The target was the chromosomal replication initiator DnaA C-terminal domain-containing protein from Sphingobacterium.

Target sequence: MTKQQIIAKVAEVLGFSVDELLTKGRKTDVVYARYITMSILRVEGFSDNDIADVFTQWTLNNIANHCREVFDSLISYNRKFKDMYLKAAKAVEDLDDEIQNEKKSA

Starting nanobody (VHH) binder, numbered sequentially along the chain: QLQLQESGPGLVKPSETLSLTCTVSGGFIDNSPVLWGWIRQPPGKGLEWIGHIDHSGITSYNPSLENRVTISVDTSKNQFSLKLSSVTAADTAVYYCARVNKFLLDEGGKYLRYRGQGTLVTVSS

Modelled complex:
Amino acid sequence: MTKQQIIAKVAEVLGFSVDELLTKGRKTDVVYARYITMSILRVEGFSDNDIADVFTQWTLNNIANHCREVFDSLISYNRKFKDMYLKAAKAVEDLDDEIQNEKKSA
Amino acid sequence: QLQLQESGPGLVKPSETLSLTCTVSGGFIDNSPVLWGWIRQPPGKGLEWIGHIDHSGITSYNPSLENRVTISVDTSKNQFSLKLSSVTAADTAVYYCARVNKFLLDEGGKYLRYRGQGTLVTVSS
């Protein structure tokens, strides 16, 4: 899976455009979706530099430190954030399964 | 992209220790919130969870195997390993290493992604 495929899937599942995720904004749900997207990219093996190449409005230091701390805090106690994360993480896992099944069918 | 590859002997004598290494490439093993796991599939049977380890060395093992299993991590080599002691023919299986999202553990292993290709380990005299 590419970074672009993952970002597009998370945006789709959470009900946002890719542009909303990649542009600074104040809406809480978009801010949550952004932290979720960054975390899923890390789980998929992308570095903080790889993330910064796409999230160009955030500094590498912000992505590497602040965004991780906010994710870790929210995932521990915020039920809405955790529900959003689980939905997005499952969808990315299912996308990988779809890609693997298509390869088998070819 | 993240890739996992199992390595180790394909043949182990009964009563000896089965030892496998998983090499992680295209990503770093020191990657919270990821857990690194071992699974096996005996011939003609389903997948059996062996255990997992985080980057700091905290483990969780299948209770049926915990007295014989050790999983370890070496972040400097980007590797994690499995040792299974006192093996018998029942331990013959295809062994896989895998990446696990720790927030999806309650899904009964449904979301075990980036499994290696698997390596057959045969326990025989």

All structures and binding outcomes described here were computed predictions, not measurements.

## Design 1: L104K

The replacement L104K resulted in a large predicted loss of binding. In the starting binder, Leu104 of the CDR3 loop lay against the target's Ala89, Lys90 and Glu93. With lysine there, the binder could not be placed reliably. A positive charge probably suited neither the small nonpolar Ala89 nor the like-charged Lys90. The starting binder remained the parent sequence.

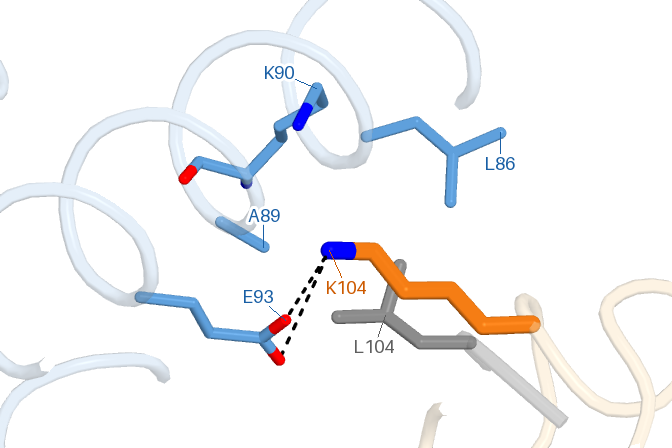
L104K beside target Leu86, Ala89, Lys90 and Glu93, with the old side chain in gray, the new one in orange and target residues in blue. Each close-up shows one of several predicted models, with close polar atoms joined by dashes; only those that persist from model to model count as bonds in the text.

## Design 2: R99F and R113N

The CDR3 pair R99F and R113N underperformed the parent sequence in predicted binding. Arg99 had formed salt bridges with target Glu44 and Glu93 and a hydrogen bond to the Val43 backbone, whereas Phe99 only grazed Val43. Asn113 exchanged salt bridges with target Glu93 and Asp96 for a hydrogen bond to Asp97. Withdrawing positive charge from this acidic surface probably hurt, although neither replacement could be blamed alone.

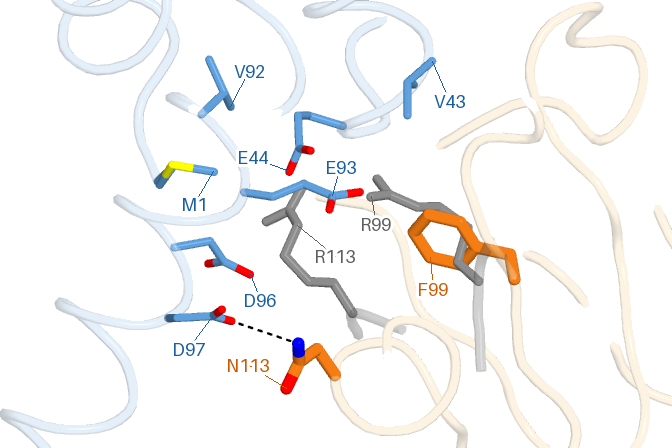
R99F and R113N with target Val43, Glu44, Glu93, Asp96 and Asp97.

## Design 3: E107D

The E107D form was predicted to grip the target about as tightly as the parent sequence, which was kept. Glu107 in CDR3 had formed a salt bridge with target Lys90. Aspartate, one methylene shorter, made no lasting contact, and the binder's Leu104 and Tyr111 also lost some packing. The contacts did not explain why these losses were tolerated.

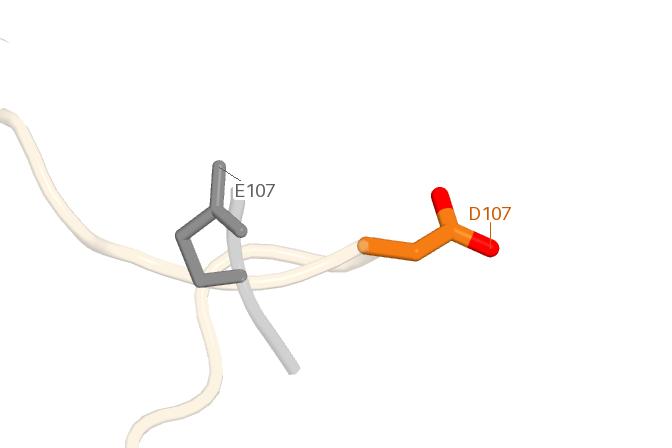
E107D, with the old binder overlaid on the new pose and no target residue near enough to draw.

## Design 4: N101F and R113Y

Taking on N101F and R113Y in CDR3 sharply reduced predicted binding. Asn101 had hydrogen-bonded to target Tyr85, and Arg113 had paired with Glu93 and Asp96. No dependable complex emerged with the two aromatic rings. Their bulk or the missing polar interactions could have been responsible, at either position.

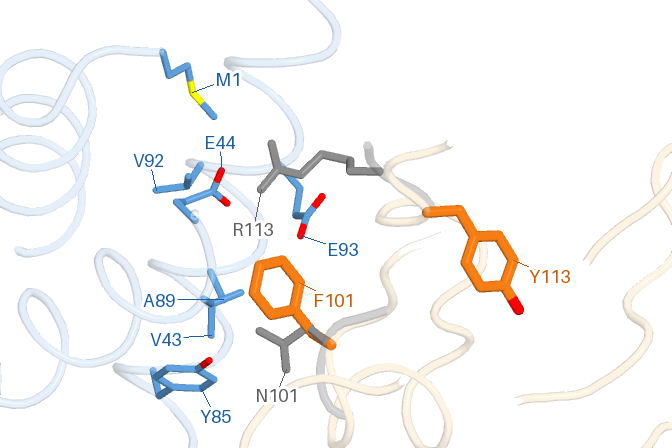
N101F and R113Y overlaid on the earlier pose, near target Val43, Glu44, Tyr85 and Glu93.

## Design 5: N31I and R113K

Together, N31I and R113K roughly matched the parent sequence in modelled binding and were not carried forward. In CDR1, Ile31 lost asparagine's hydrogen bond to the target's Arg42 backbone but rested against Arg42 and Val43. Lys113 paired with target Asp97 instead of Glu93 and Asp96. With several acidic residues nearby, a positive side chain apparently had a choice of partners.

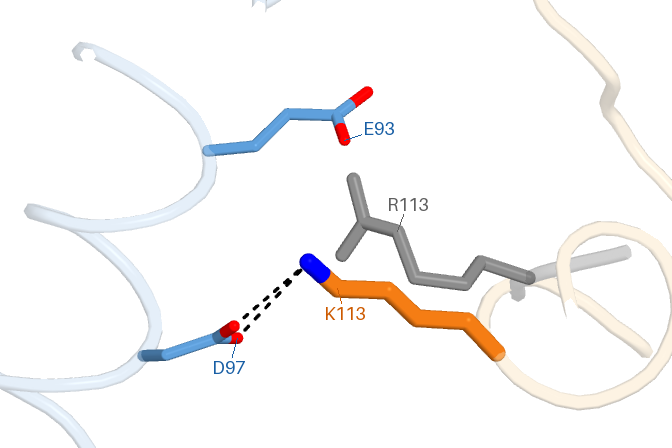
R113K near target Glu93 and Asp97, with the old binder overlaid on the new pose.

## Design 6: Y111H

The Y111H form was predicted to hold the target less tightly. Tyr111 in CDR3 had lain against target Lys90 and Glu93, while the smaller histidine found no stable contact. The binder's Arg99 and Arg113 also lost their salt bridges to Glu93, suggesting that the tyrosine helped position its neighbours.

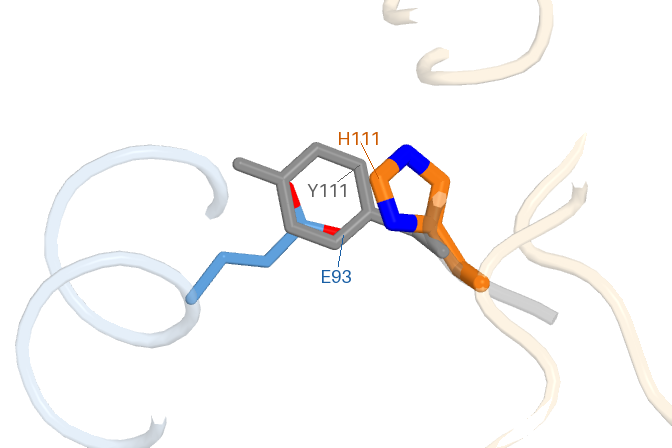
Y111H near target Glu93, with the old binder overlaid on the new pose.

## Design 7: P33R and D106S

Introducing P33R and D106S produced a large improvement in predicted binding. Pro33 in CDR1 had touched only target Val43. Arg33 also lay along Arg42 and Phe71, hydrogen-bonded to Ser39 and formed a salt bridge with Asp72, apparently outweighing its closeness to the target's positive Arg42 and Arg68.

Position 106 in CDR3 made no persistent contact before or after. Arg33 was therefore the likelier source of the gain, although it was not tested alone. This design became the parent sequence.

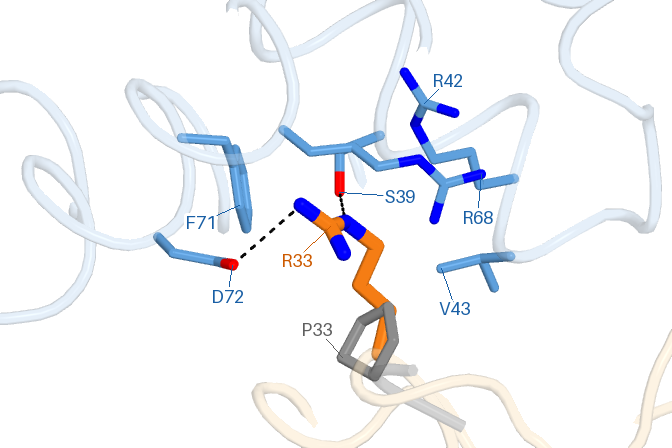
P33R among target Ser39, Arg42, Val43, Arg68, Phe71 and Asp72.

## Design 8: R99K and E107D

The combination of R99K and E107D fell far below the new parent sequence in predicted binding. Lys99 kept the salt bridge to target Glu44 and gained a hydrogen bond to the Val43 backbone, but lost Glu93. Asp107 still paired with target Lys90 but no longer packed against it. Both charges were conserved, so reach and shape probably mattered at one or both positions.

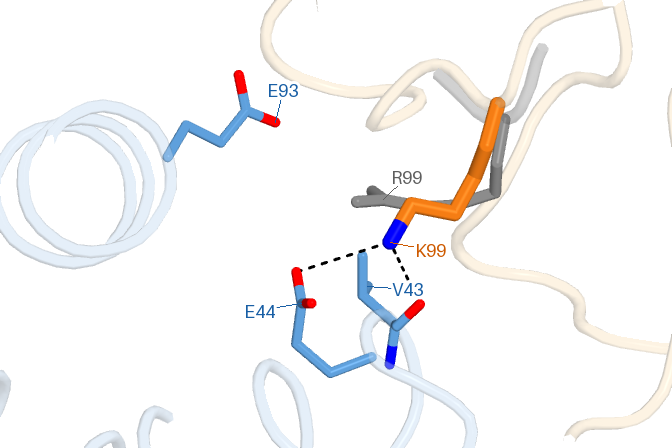
R99K with target Val43, Glu44 and Glu93.

## Design 9: L104Q

The L104Q form was expected to grip the target far less tightly. Leu104 had nestled against target Ala89 and Lys90, and glutamine left the binding arrangement uncertain. Because glutamine is neutral, the earlier lysine result seemed to reflect lost hydrophobic packing and not just added charge.

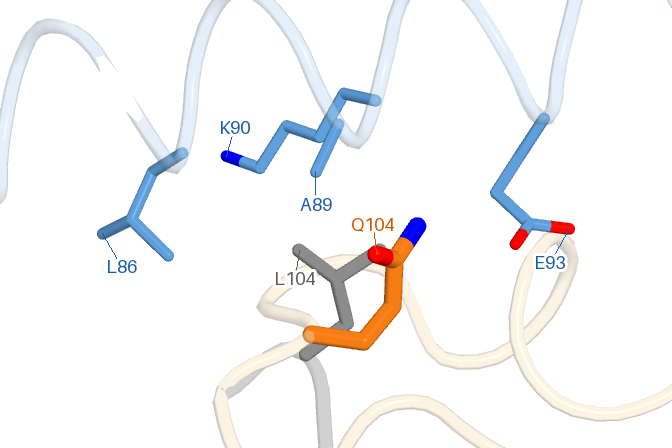
L104Q overlaid on the earlier pose, beside target Leu86, Ala89, Lys90 and Glu93.

## Design 10: N31Y

With N31Y, the binder suffered a large predicted loss of binding. Asn31 had hydrogen-bonded to the target's Arg42 backbone, and the tyrosine variant had no trustworthy placement. Isoleucine had given up that bond without an overall penalty in design 5, albeit alongside another replacement and in an earlier parent sequence. The bulk of the ring was thus the more plausible problem.

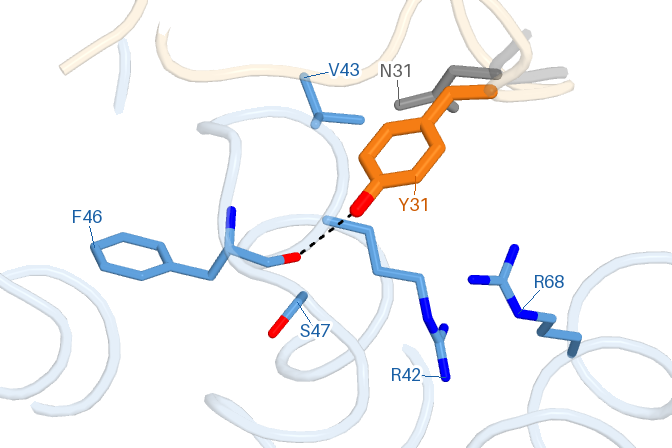
N31Y near target Arg42, Val43, Phe46, Ser47 and Arg68.

## Design 11: F103Y

The replacement F103Y outperformed the parent sequence in predicted binding. Like phenylalanine, Tyr103 in CDR3 sat against target Phe71, Ile75 and Tyr85, a hydrophobic patch well suited to an aromatic ring. The binder's Asn101 also gained packing against Tyr85. The added hydroxyl showed no hydrogen bond to the target, so a subtle change in fit may have been responsible. Tyr103 joined Arg33 and Ser106 in the parent sequence.

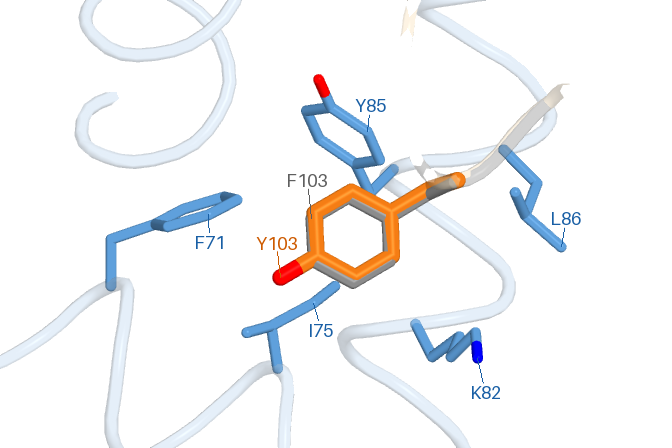
F103Y with target Phe71, Ile75, Lys82, Tyr85 and Leu86.

## Design 12: E107Y

The E107Y form was modelled as binding far less tightly than the updated parent sequence. Tyr107 touched target Leu86 and Lys90 but could not replace glutamate's salt bridge to Lys90. The extra nonpolar contact appeared to be a poor trade for that charge pair.

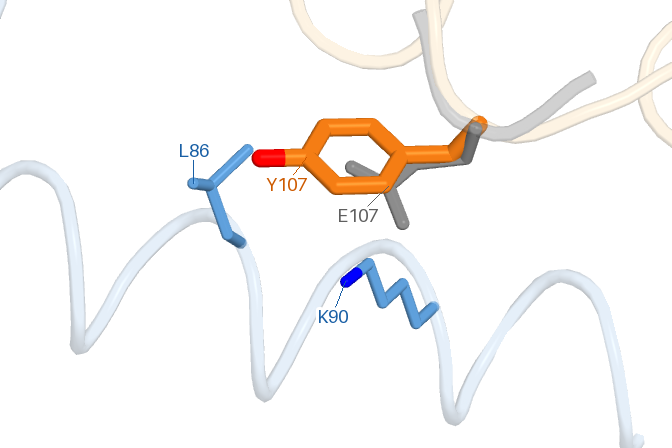
E107Y beside target Leu86 and Lys90.

## Design 13: G27K and L104H

Adding G27K and L104H led to a steep drop in predicted binding. Gly27 in CDR1 had only brushed target Gly45, whereas Leu104 had fitted against Leu86, Ala89 and Lys90. The variant could not be positioned with confidence. The result agreed with the other polar replacements of Leu104, though Lys27 may have contributed.

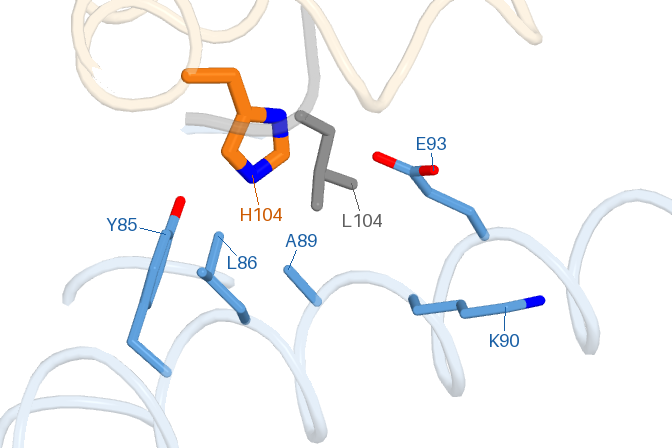
L104H among target Tyr85, Leu86, Ala89, Lys90 and Glu93.

## Design 14: E107D

On the current parent sequence, E107D underperformed in predicted binding. Asp107 kept the salt bridge to target Lys90 but lost glutamate's packing against it, probably because of its shorter reach. The same replacement had been about neutral in design 3, a reminder that tolerance can depend on the rest of the binder.

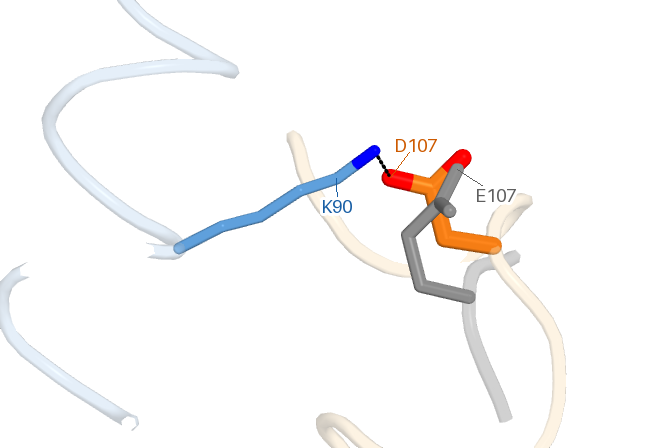
E107D beside target Lys90.

## Design 15: Y114L

The Y114L form was predicted to hold on about as tightly as the parent sequence and was not adopted. Tyr114 in CDR3 had leaned on target Asp96, while leucine made no sustained contact. The binder's Arg99 gained a hydrogen bond to the target's Val43 backbone. Either that compensated, or the tyrosine had contributed little.

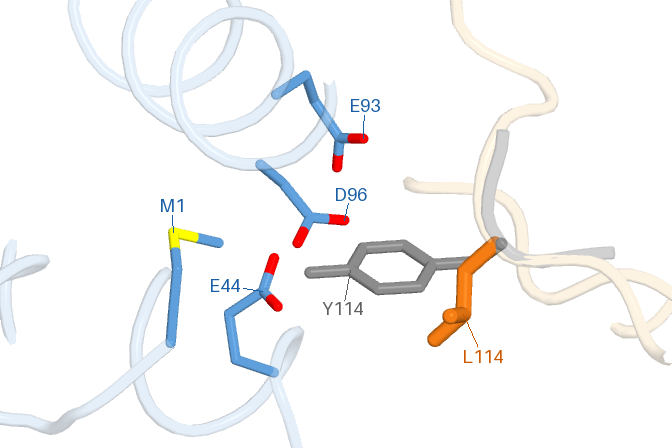
Y114L with target Met1, Glu44, Glu93 and Asp96.

## Design 16: Y111H

Applied to the current parent sequence, Y111H caused a large loss of computed binding. Tyrosine had covered target Lys90 and Glu93, but histidine scarcely reached Glu93. The binder's Arg99 again lost its salt bridge to Glu93, and Asn101 and Leu104 lost packing against target Val43 and Lys90, respectively. As in design 6, the larger ring seemed to support the surrounding interface.

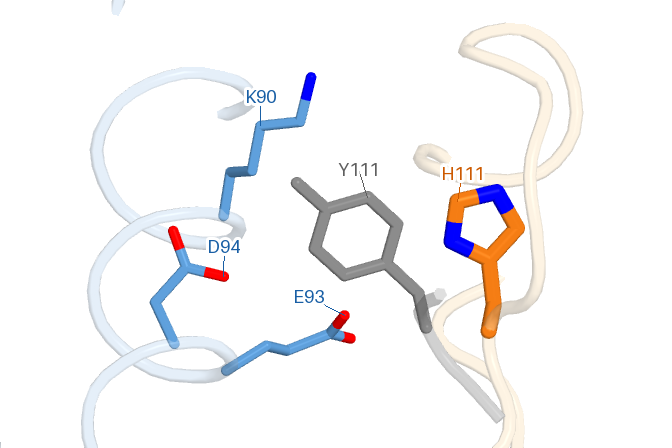
Y111H near target Lys90, Glu93 and Asp94.

## Design 17: Y111Q and R113E

The pair Y111Q and R113E trailed the parent sequence by a wide margin in predicted binding, and no reliable complex was obtained. Tyr111 had rested on target Lys90 and Glu93, while Arg113 had touched Asp97 and hydrogen-bonded to the Glu93 backbone. Removing the ring and placing a negative charge beside acidic residues were both plausible causes.

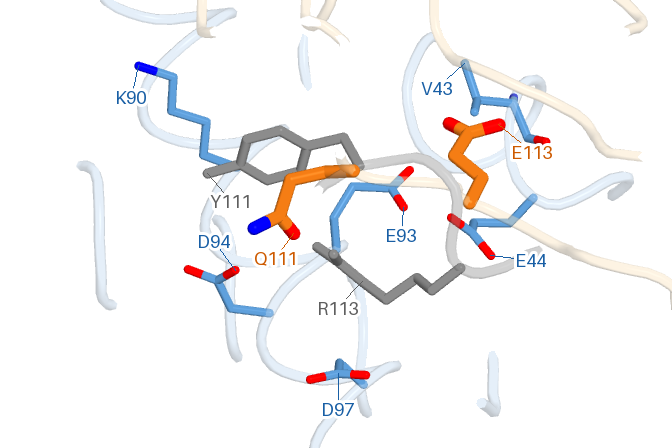
Y111Q and R113E overlaid on the earlier pose, near target Glu44, Lys90, Glu93, Asp94 and Asp97.

## Design 18: R33W and R113N

The form carrying R33W and R113N was predicted to grip less tightly. Trp33 lay against target Ser39, Arg42, Arg68 and Phe71 but lacked arginine's hydrogen bond to Ser39 and salt bridge to Asp72. Asn113 made only glancing contact with target Asp97, and the binder's Lys110 lost its salt bridge to Asp94. Packing apparently did not make up for the lost polar interactions, though the two replacements could not be separated.

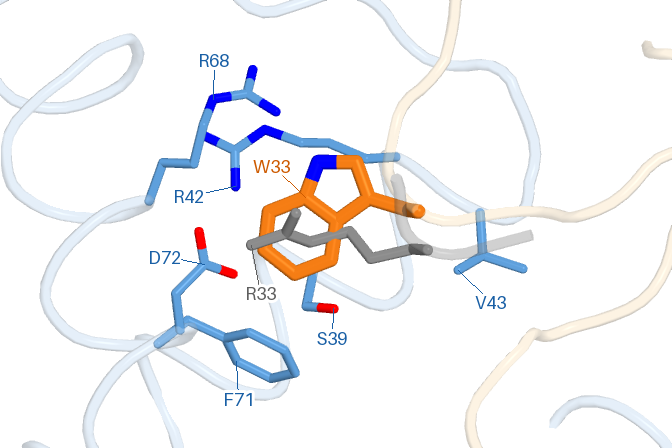
R33W among target Ser39, Arg42, Val43, Arg68, Phe71 and Asp72.

## What the predictions favored

Design 11, carrying P33R, F103Y and D106S, was the best overall. Its predicted binding was far better than that of the starting binder, and its interface was modelled with moderate confidence.

Final sequence: QLQLQESGPGLVKPSETLSLTCTVSGGFIDNSRVLWGWIRQPPGKGLEWIGHIDHSGITSYNPSLENRVTISVDTSKNQFSLKLSSVTAADTAVYYCARVNKYLLSEGGKYLRYRGQGTLVTVSS

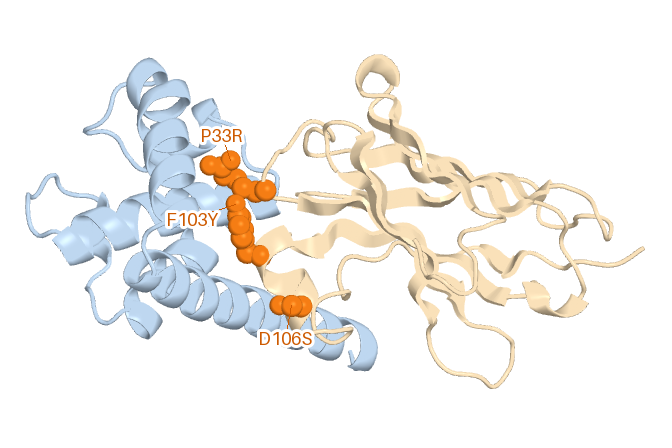
The whole final complex, with the target in pale blue, the binder in pale orange and the side chains from P33R, F103Y and D106S as orange spheres.

The predictions favored a binder that combined nonpolar packing with well-placed charges. The packing came from an aromatic ring at 103, preferably tyrosine, against target Phe71, Ile75 and Tyr85; leucine at 104 against Leu86, Ala89 and Lys90; and tyrosine at 111 against Lys90 and Glu93. Long charged side chains supplied the salt bridges, with Arg33 reaching target Asp72, Arg99 spanning Glu44 and Glu93, and Glu107 pairing with Lys90. Compact asparagines at 31 and 101 added hydrogen bonds.

A positive residue at binder position 113 seemed to suit the acidic surface, although it was only changed alongside other positions, while 114 tolerated leucine. The predictions disfavored polar or charged residues at 104, histidine at 111, and tyrosine at 31 or 107. Shortening a charged side chain was also risky, since keeping the charge did not always keep the fit.